Side-chain replacements in a minibinder against an MftR C-terminal domain-containing protein

The starting design is a helical minibinder of 91 residues, modelled against an MftR C-terminal domain-containing protein from Phytohabitans flavus. All structures and binding outcomes described here come from computation, not from experiment.

Target sequence: MAERELSGVIAGRLPAAPDTPLRARLLAAHFLTAVRVANQVWLERPEEPLIDLVRRALATTAEPFA

Starting design: PSLKAILLAVIILFQIRSLIEKYKMSDKTAGLWDDAFSAVKSGKASVDEIADKFEDTLDSIKEESKDMGDKKVDKRLKDLYSLVKELRAES

Backbone model:
């Protein structure tokens, strides 16, 4: 739900370029998906600190595109 | 607020929302969450203001959950209070 707002914040912090709106939208969607999945795991297994789960989810989501 | 603070605030928002939904928290608690969400979404609230609203929401969850005896809720609340403390440190 916050994807549009987060995309705007990210776009303001990227270099100005013709594809910046697309890049910001993709980064916002990527971040929110990683957070959503990390939250689901955290709700079931709270042994690991939430921030560590978010970091791993972000790293895992990026692997297929490296 | 810095990009790091905004991203951390979004993390906290999502996790509090998930607790509210999983444990069917009251409309009062959901309203406090909506206030916190609006503050983050506005782009104009200070880090301390956002953190205050998160603490209000967490305090409401803590009060509603105290008779549940659910150790997982207690652990999740402890983690979230710690993240709010980290958010304040970004100010």
């Amino acid at each position: 739900m916050a994807e549009r707002e987060l995309s705007g914040v990210i776009a303001g912090r990227l270099p100005a370029a013709p594809d910046t709106p697309l890049r910001a939208r993709l980064l916002a969607a990527h971040f929110l998906t990683a957070v959503r999945v990390a939250n689901q795991v955290w709700l079931e297994r709270p042994e690991e600190p939430l921030i560590d789960l978010v970091r791993r989810a972000l790293a895992t989501t990026a692997e297929p595109f490296a | 607020p810095s990009l790091k603070a905004i991203l951390l605030a979004v993390i906290i928002l999502f996790q509090i929302r998930s607790l509210i939904e999983k444990y069917k928290m009251s409309d009062k608690t959901a309203g406090l969450w909506d206030d916190a969400f609006s503050a983050v979404k506005s782009g104009k609230a200070s880090v301390d203001e956002i953190a205050d609203k998160f603490e209000d929401t967490l305090d409401s969850i803590k009060e509603e959950s105290k008779d549940m005896g659910d150790k997982k809720v207690d652990k999740r609340l402890k983690d979230l209070y710690s993240l709010v403390k980290e958010l304040r440190a970004e100010s």

Binder helix 1 lays Ile6, Leu7, Val10, Ile11 and Phe14 across a nonpolar target surface formed by Val9, Phe31, Leu32, Val35 and Val54. Further along, binder Gln15 and Ser18 meet target Asn39. Helix 4 gathers Arg76, Asp79 and Leu80 around target Trp42, and Lys41 in helix 2 forms a salt bridge with target Glu5. Every replacement below is made in the binder.

Trial 1 combines p.Phe14Asn and p.Arg76His, and binding is expected to increase relative to the starting design. In helix 1, the smaller Asn14 keeps the contact with target Val35 but gives up Leu32. In helix 4, His76 stays against target Trp42 and Leu43 and adds Pro46, while losing the arginine's hydrogen bond to the Leu43 backbone. Binder Lys22 and Asp79 gain hydrogen bonds to the target backbone at Leu43 and Leu50, respectively. This trial cannot divide the credit, and both replacements are carried forward.

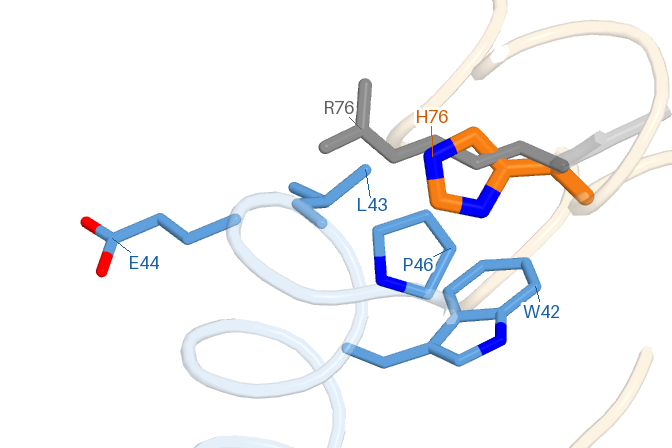
Binder p.Arg76His, with the old side chain in gray, the new one in orange, and target Trp42, Leu43, Glu44 and Pro46 in blue. Only one of the repeated predictions is pictured each time, with dashes for its possible hydrogen bonds; the text goes by what most predictions agree on, which may be fewer bonds.

In trial 2, p.Gln15Ser within helix 1 is predicted to favor binding strongly. Glutamine lies against target Asn39, Trp42 and Leu50, whereas serine hydrogen-bonds to Asn39 and still touches Trp42. Binder His76 also gains hydrogen bonds to the backbone of target Trp42 and Leu43. The shorter side chain may relieve crowding and let both binder helices settle around the tryptophan. This variant becomes the best design so far.

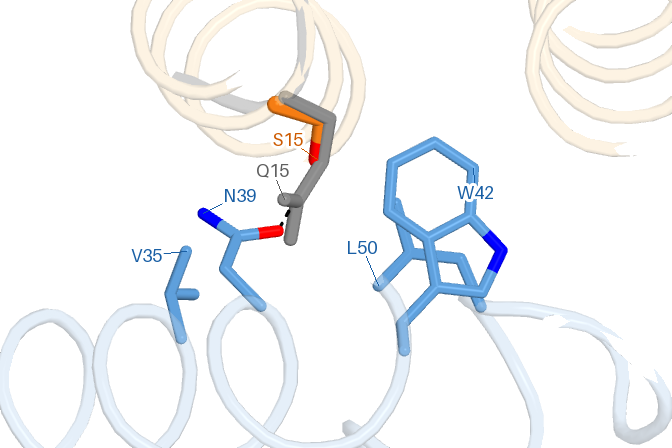
Binder p.Gln15Ser beside target Val35, Asn39, Trp42 and Leu50.

With p.Asn14Phe and p.Ser15Gln in trial 3, predicted binding goes down sharply. These restored starting residues touch more of the target, Phe14 adding Met1 and Leu32 and Gln15 adding Leu50. However, the hydrogen bond from position 15 to target Asn39 disappears, as do those from binder Lys22 and His76 to the target backbone at Leu43 and Trp42. Broader contact evidently need not mean a better fit, and the pair is dropped.

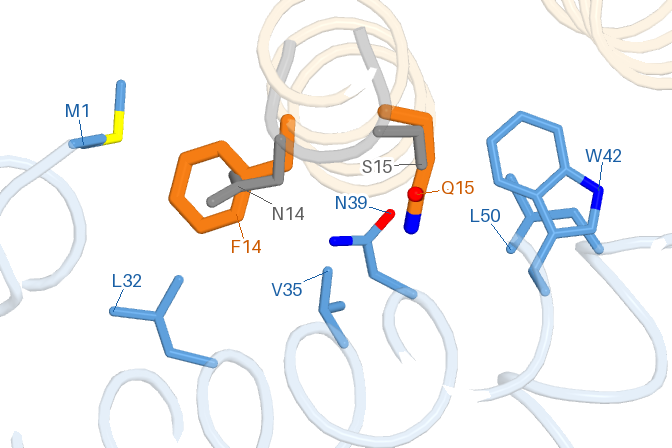
Binder p.Asn14Phe and p.Ser15Gln with target Met1, Leu32, Val35, Asn39, Trp42 and Leu50.

Following p.Leu19Val in trial 4, the modelled complex shows essentially unchanged binding. The leucine in helix 1 only grazes target Leu43, while valine rests against Trp42. Binder Lys22 and His76 each lose a hydrogen bond to the target backbone, which may offset the new contact. Leu19 stays.

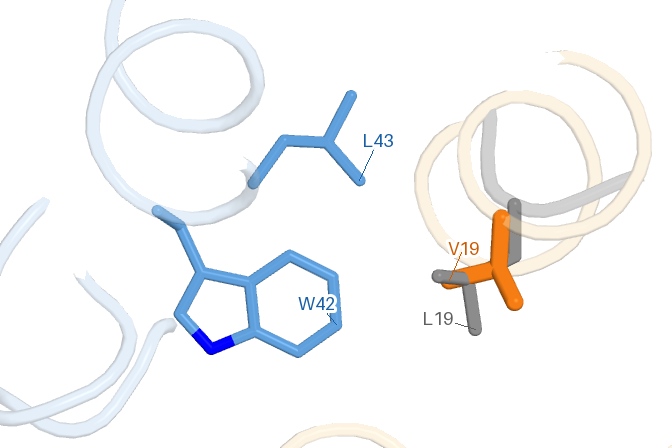
Binder p.Leu19Val near target Trp42 and Leu43.

Trial 5 introduces p.Asp79Ile and p.Leu83Tyr in helix 4, and predicted affinity sinks far below that of the best design so far. Asp79 hydrogen-bonds to target Trp42 and the Leu50 backbone and also touches Pro49. Isoleucine has no polar side-chain atoms and retains only nonpolar contact with Trp42. Tyr83 keeps the leucine's contacts with target Leu50 and Ile51 and adds hydrogen bonds to their backbone. The loss of the aspartate's bonds, the bulk of tyrosine, or both could be responsible. Neither replacement is kept.

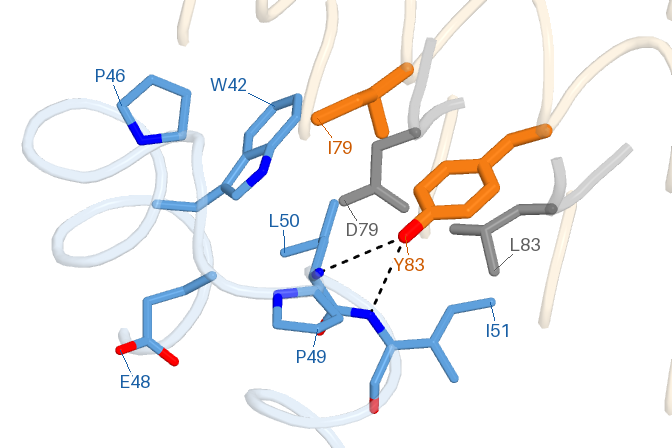
Binder p.Asp79Ile and p.Leu83Tyr with target Trp42, Pro49, Leu50 and Ile51.

Carrying p.Ser15Gly and p.His76Lys in trial 6, the binder is predicted to bind like the best design so far. Glycine makes only faint contact and lacks the serine's bond to target Asn39, but the backbone of binder Asn14 now bonds to that residue. Lys76 remains against target Trp42 and Leu43 and keeps the bond to the Trp42 backbone, losing the Leu43 bond and the Pro46 contact. Small size may therefore matter more than a hydroxyl at position 15. The pair is not adopted.

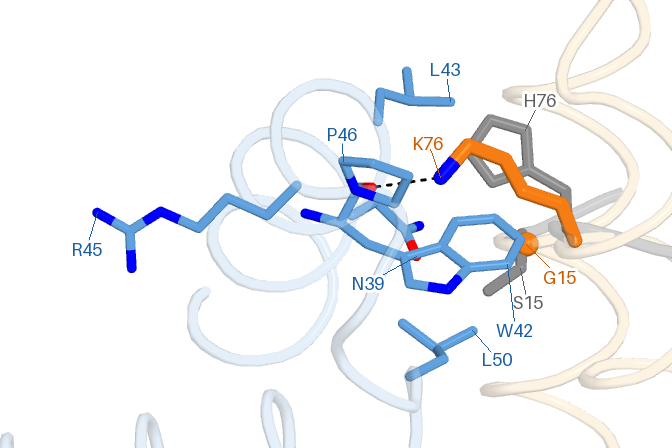
Binder p.Ser15Gly and p.His76Lys among target Asn39, Trp42, Leu43, Pro46 and Leu50.

Once p.Ser65Leu and p.His76Met are made in trial 7, binding is expected to stay level with the best design so far. Position 65, in helix 3, has no persistent target contact with either residue. Met76 covers target Trp42, Leu43 and Pro46 as histidine does, but without the hydrogen bonds to the backbone, suggesting that those bonds are dispensable. Ser65 and His76 remain.

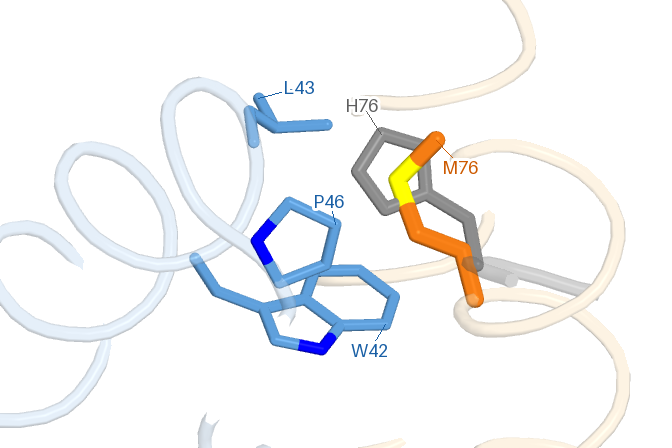
Binder p.His76Met against target Trp42, Leu43 and Pro46.

In trial 8, p.Leu3Ile and p.Leu80Tyr together have a neutral influence on predicted binding. Near the start of helix 1, the leucine's contact with target Arg13 gives way to glancing contacts with Val9, Ile10 and Arg13. In helix 4, Tyr80 leans on target Trp42 as leucine does. Binder Asn14, Ser15 and Ser18 each shed a contact without evident net cost. The variant is set aside.

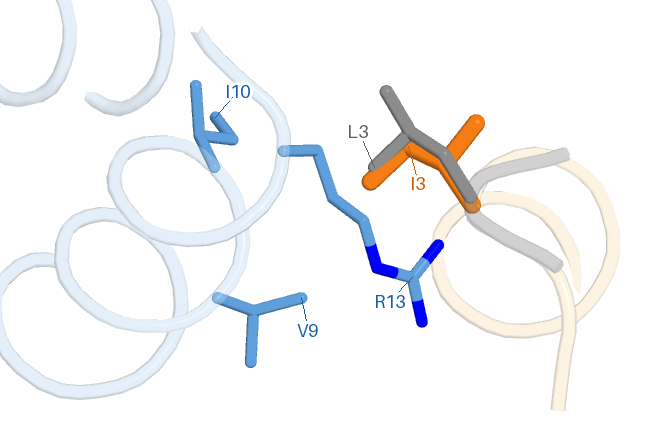
Binder p.Leu3Ile near target Val9, Ile10 and Arg13.

With p.Leu80Ile in trial 9, computed binding stays put. Isoleucine also meets target Trp42, so this position appears to accept several sizeable hydrophobic side chains. Binder Ser15 loses its hydrogen bond to target Asn39, a further hint that serine helps mainly by being small. Leu80 is retained.

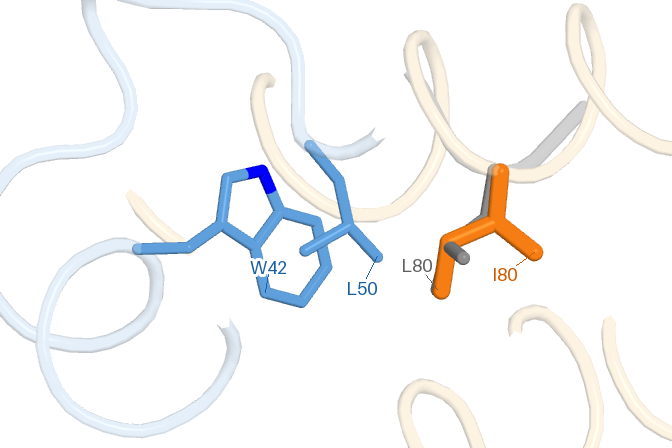
Binder p.Leu80Ile beside target Trp42 and Leu50.

Following p.Ile6Thr and p.Lys72Glu in trial 10, the modelled complex shows impaired binding. The smaller, more polar Thr6 only brushes target Val9, where isoleucine sits firmly. In helix 4, Glu72 keeps contact with target Pro46 but loses the lysine's salt bridge and backbone hydrogen bond to Glu44. Binder His76 also loses its bonds to the target backbone. Weaker nonpolar contact and repulsion between the glutamates are both plausible causes, and the pair is discarded.

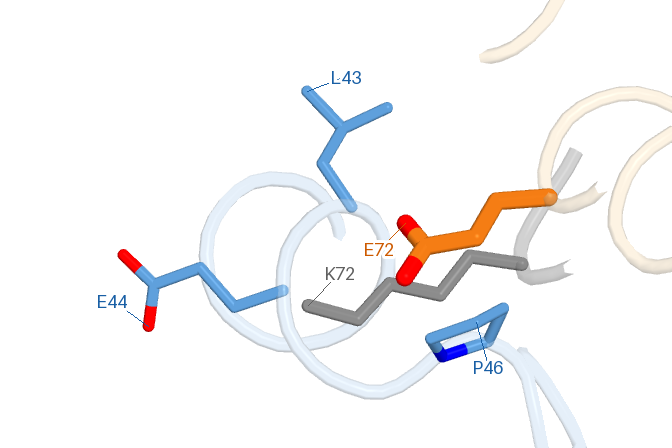
Binder p.Lys72Glu with target Leu43, Glu44 and Pro46.

Trial 11 makes p.Asn14Phe alone, and predicted affinity stays level with the best design so far. The ring reaches target Ala2 and Leu32 as well as Val35 without benefit, so Asn14 stays. This points to Gln15 as the main liability in trial 3. It also suggests that His76 drives the gain in trial 1, although the neighboring residues differ there.

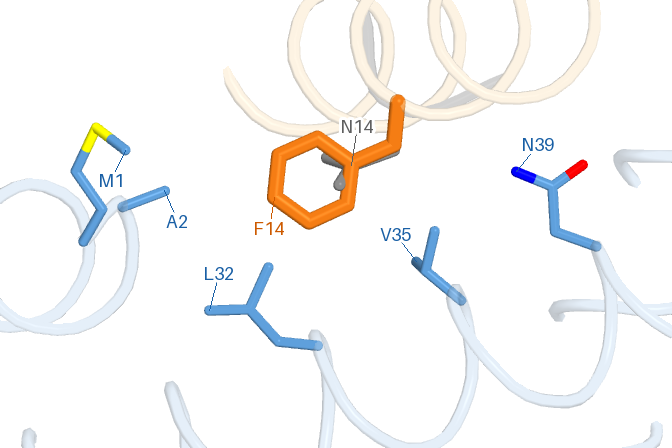
Binder p.Asn14Phe among target Met1, Ala2, Leu32, Val35 and Asn39.

Carrying p.Ser18Trp and p.Lys72Phe in trial 12, the binder is predicted to bind worse than the best design so far. Trp18 extends the helix 1 contact from target Leu43 to Asn39 and Gln40. Phe72 touches target Pro46 but cannot reproduce the lysine's polar links to Glu44, and binder His76 loses its bond to the target Leu43 backbone. Crowding at position 18 or the lost charge at 72 could explain the decline. Neither replacement goes forward.

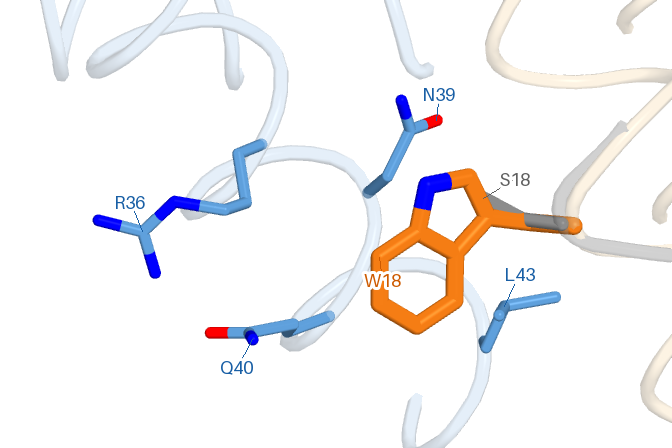
Binder p.Ser18Trp beside target Arg36, Asn39, Gln40 and Leu43.

Once p.Val73Leu and p.Leu83Val are made in trial 13, binding is expected to increase relative to the best design so far. Both lie in helix 4, where position 73 has no lasting target contact before or after. Val83 keeps target Ile51 and releases Leu50, while binder Ile11 gains contact with Ile51 and binder Leu19 with target Trp42. Binder Lys22 and Lys72 lose their hydrogen bonds to the target backbone. The shorter valine may make room for helix 1, but an indirect effect of Leu73 is also possible. Both are carried forward.

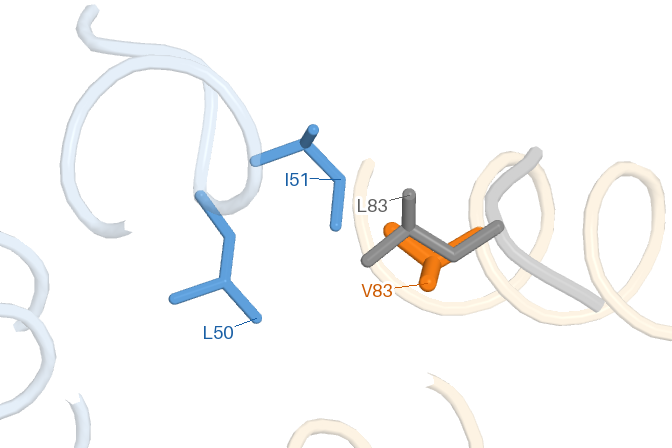
Binder p.Leu83Val with target Leu50 and Ile51.

In trial 14, p.Ile11Ala within helix 1 is predicted to disfavor binding. Isoleucine reaches into a hydrophobic cluster of target Phe31, Leu50, Ile51 and Val54, whereas alanine merely skims Val35 and Leu50. Binder Asp79 also loses its close packing with target Trp42. A methyl group probably leaves the cluster underfilled, and Ile11 stays.

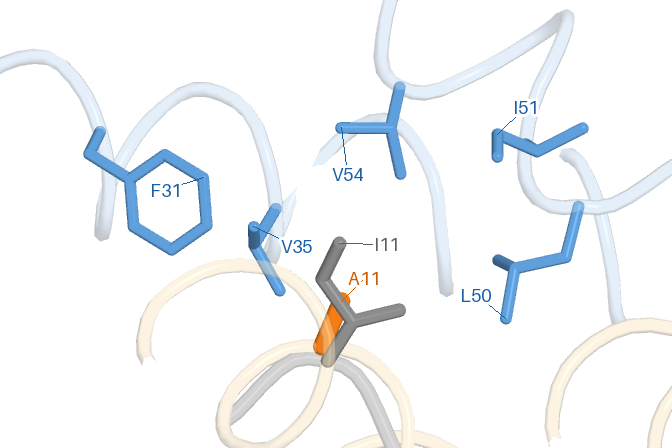
Binder p.Ile11Ala among target Phe31, Val35, Leu50, Ile51 and Val54.

With p.Ile6Met and p.Lys72Trp in trial 15, predicted binding goes down. Met6 contacts target Arg13 instead of Val9, and Trp72 spreads over target Glu44 as well as Pro46. Binder Leu7 and Val10 pick up target Ile10, while binder Phe37 leaves target Met1, suggesting a shift in how this end of the interface sits. As in trial 10, the effects of positions 6 and 72 cannot be separated. The pair is dropped.

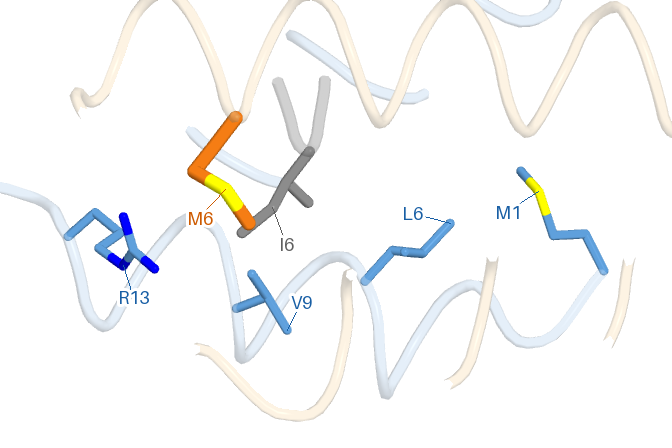
Binder p.Ile6Met near target Met1, Leu6, Val9 and Arg13.

Following p.Phe37Tyr and p.Asp67Lys in trial 16, the modelled complex shows about the same binding. Tyr37, in helix 2, preserves the contact with target Met1 and adds a hydrogen bond to Glu5, which may only repay the cost of displacing water. Position 67 lies in a loop and does not consistently reach the target with either charge. Neither replacement is adopted.

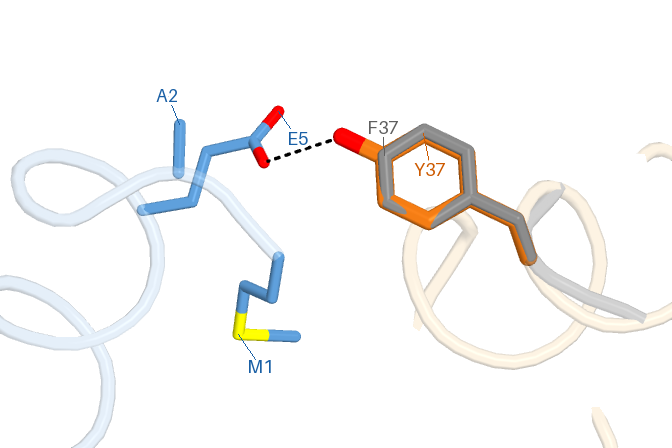
Binder p.Phe37Tyr beside target Met1, Ala2 and Glu5.

Trial 17 introduces p.Leu7Glu, and predicted affinity sinks below that of the best design so far. Glutamate still meets target Phe31, but it brings a charge to a nonpolar surface, where shedding water is probably costly. Contacts also rearrange nearby: binder Leu3 and Val10 gain partners, while Ile6 loses target Val9 and Phe37 loses target Met1. Leu7 is retained.

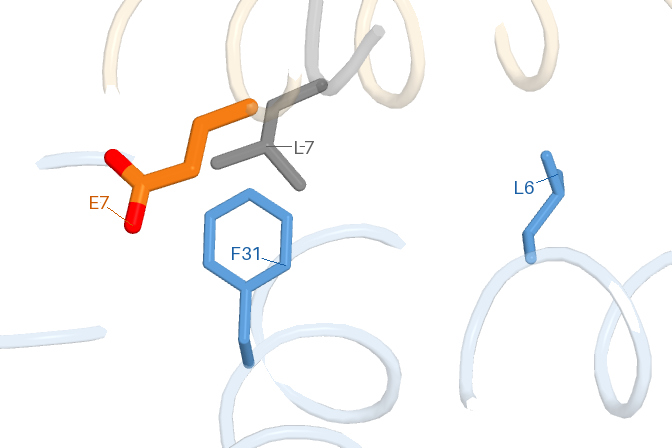
Binder p.Leu7Glu with target Leu6 and Phe31.

Carrying p.Leu7Ile in trial 18, the binder is predicted to bind worse than the best design so far. Both isomers rest against target Phe31, so the contacts do not explain the difference. Side-chain shape may matter here alongside hydrophobicity, and Leu7 again stays.

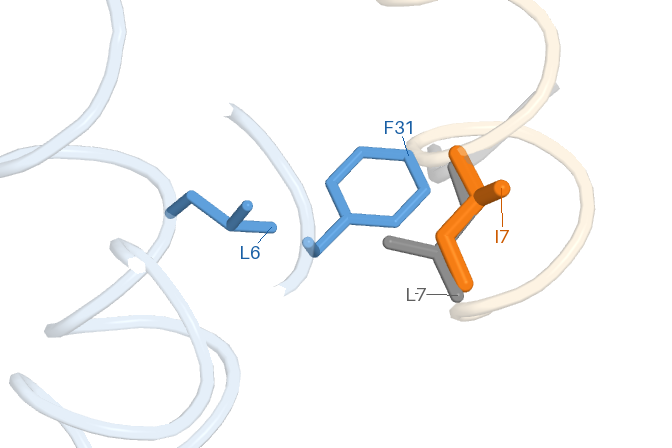
Binder p.Leu7Ile with target Leu6 and Phe31.

The best design overall comes from trial 13 and carries p.Phe14Asn, p.Gln15Ser, p.Val73Leu, p.Arg76His and p.Leu83Val. Its predicted binding is far better than that of the starting design, and its interface is modelled with confidence.

Final design: PSLKAILLAVIILNSIRSLIEKYKMSDKTAGLWDDAFSAVKSGKASVDEIADKFEDTLDSIKEESKDMGDKKLDKHLKDLYSVVKELRAES

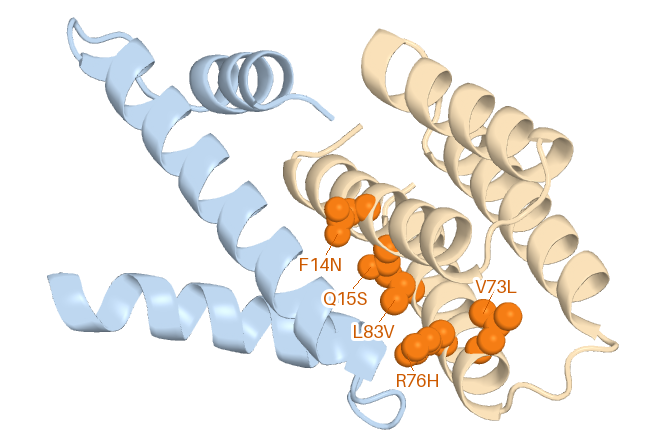
The final complex, with the target in pale blue, the binder in pale orange and the side chains that differ from the start as orange spheres.

The predictions favor a binder that covers the target's nonpolar surface around Phe31 with helix 1 and surrounds target Trp42 with helices 1 and 4. On helix 1, they favor leucine over glutamate or isoleucine at position 7, and a substantial hydrophobic residue such as isoleucine over alanine at 11. The clearest preference is for a small residue at 15, facing target Asn39 and Trp42, where serine far outperforms glutamine. Position 14 accepts asparagine or phenylalanine.

On helix 4, the favored arrangement has Asp79 hydrogen-bonding to target Trp42 and the Leu50 backbone, with a compact valine at 83 against target Ile51, although both preferences rest on paired replacements. Beside target Trp42, position 76 accommodates histidine, lysine or methionine, and position 80 leucine, isoleucine or tyrosine. Binder Ile6, Ser18 and Lys72 are best left in place, since every pair that alters them lowers predicted binding, though their separate contributions are unresolved. Across this interface, the predictions give no support to adding bulk merely to touch more of the target.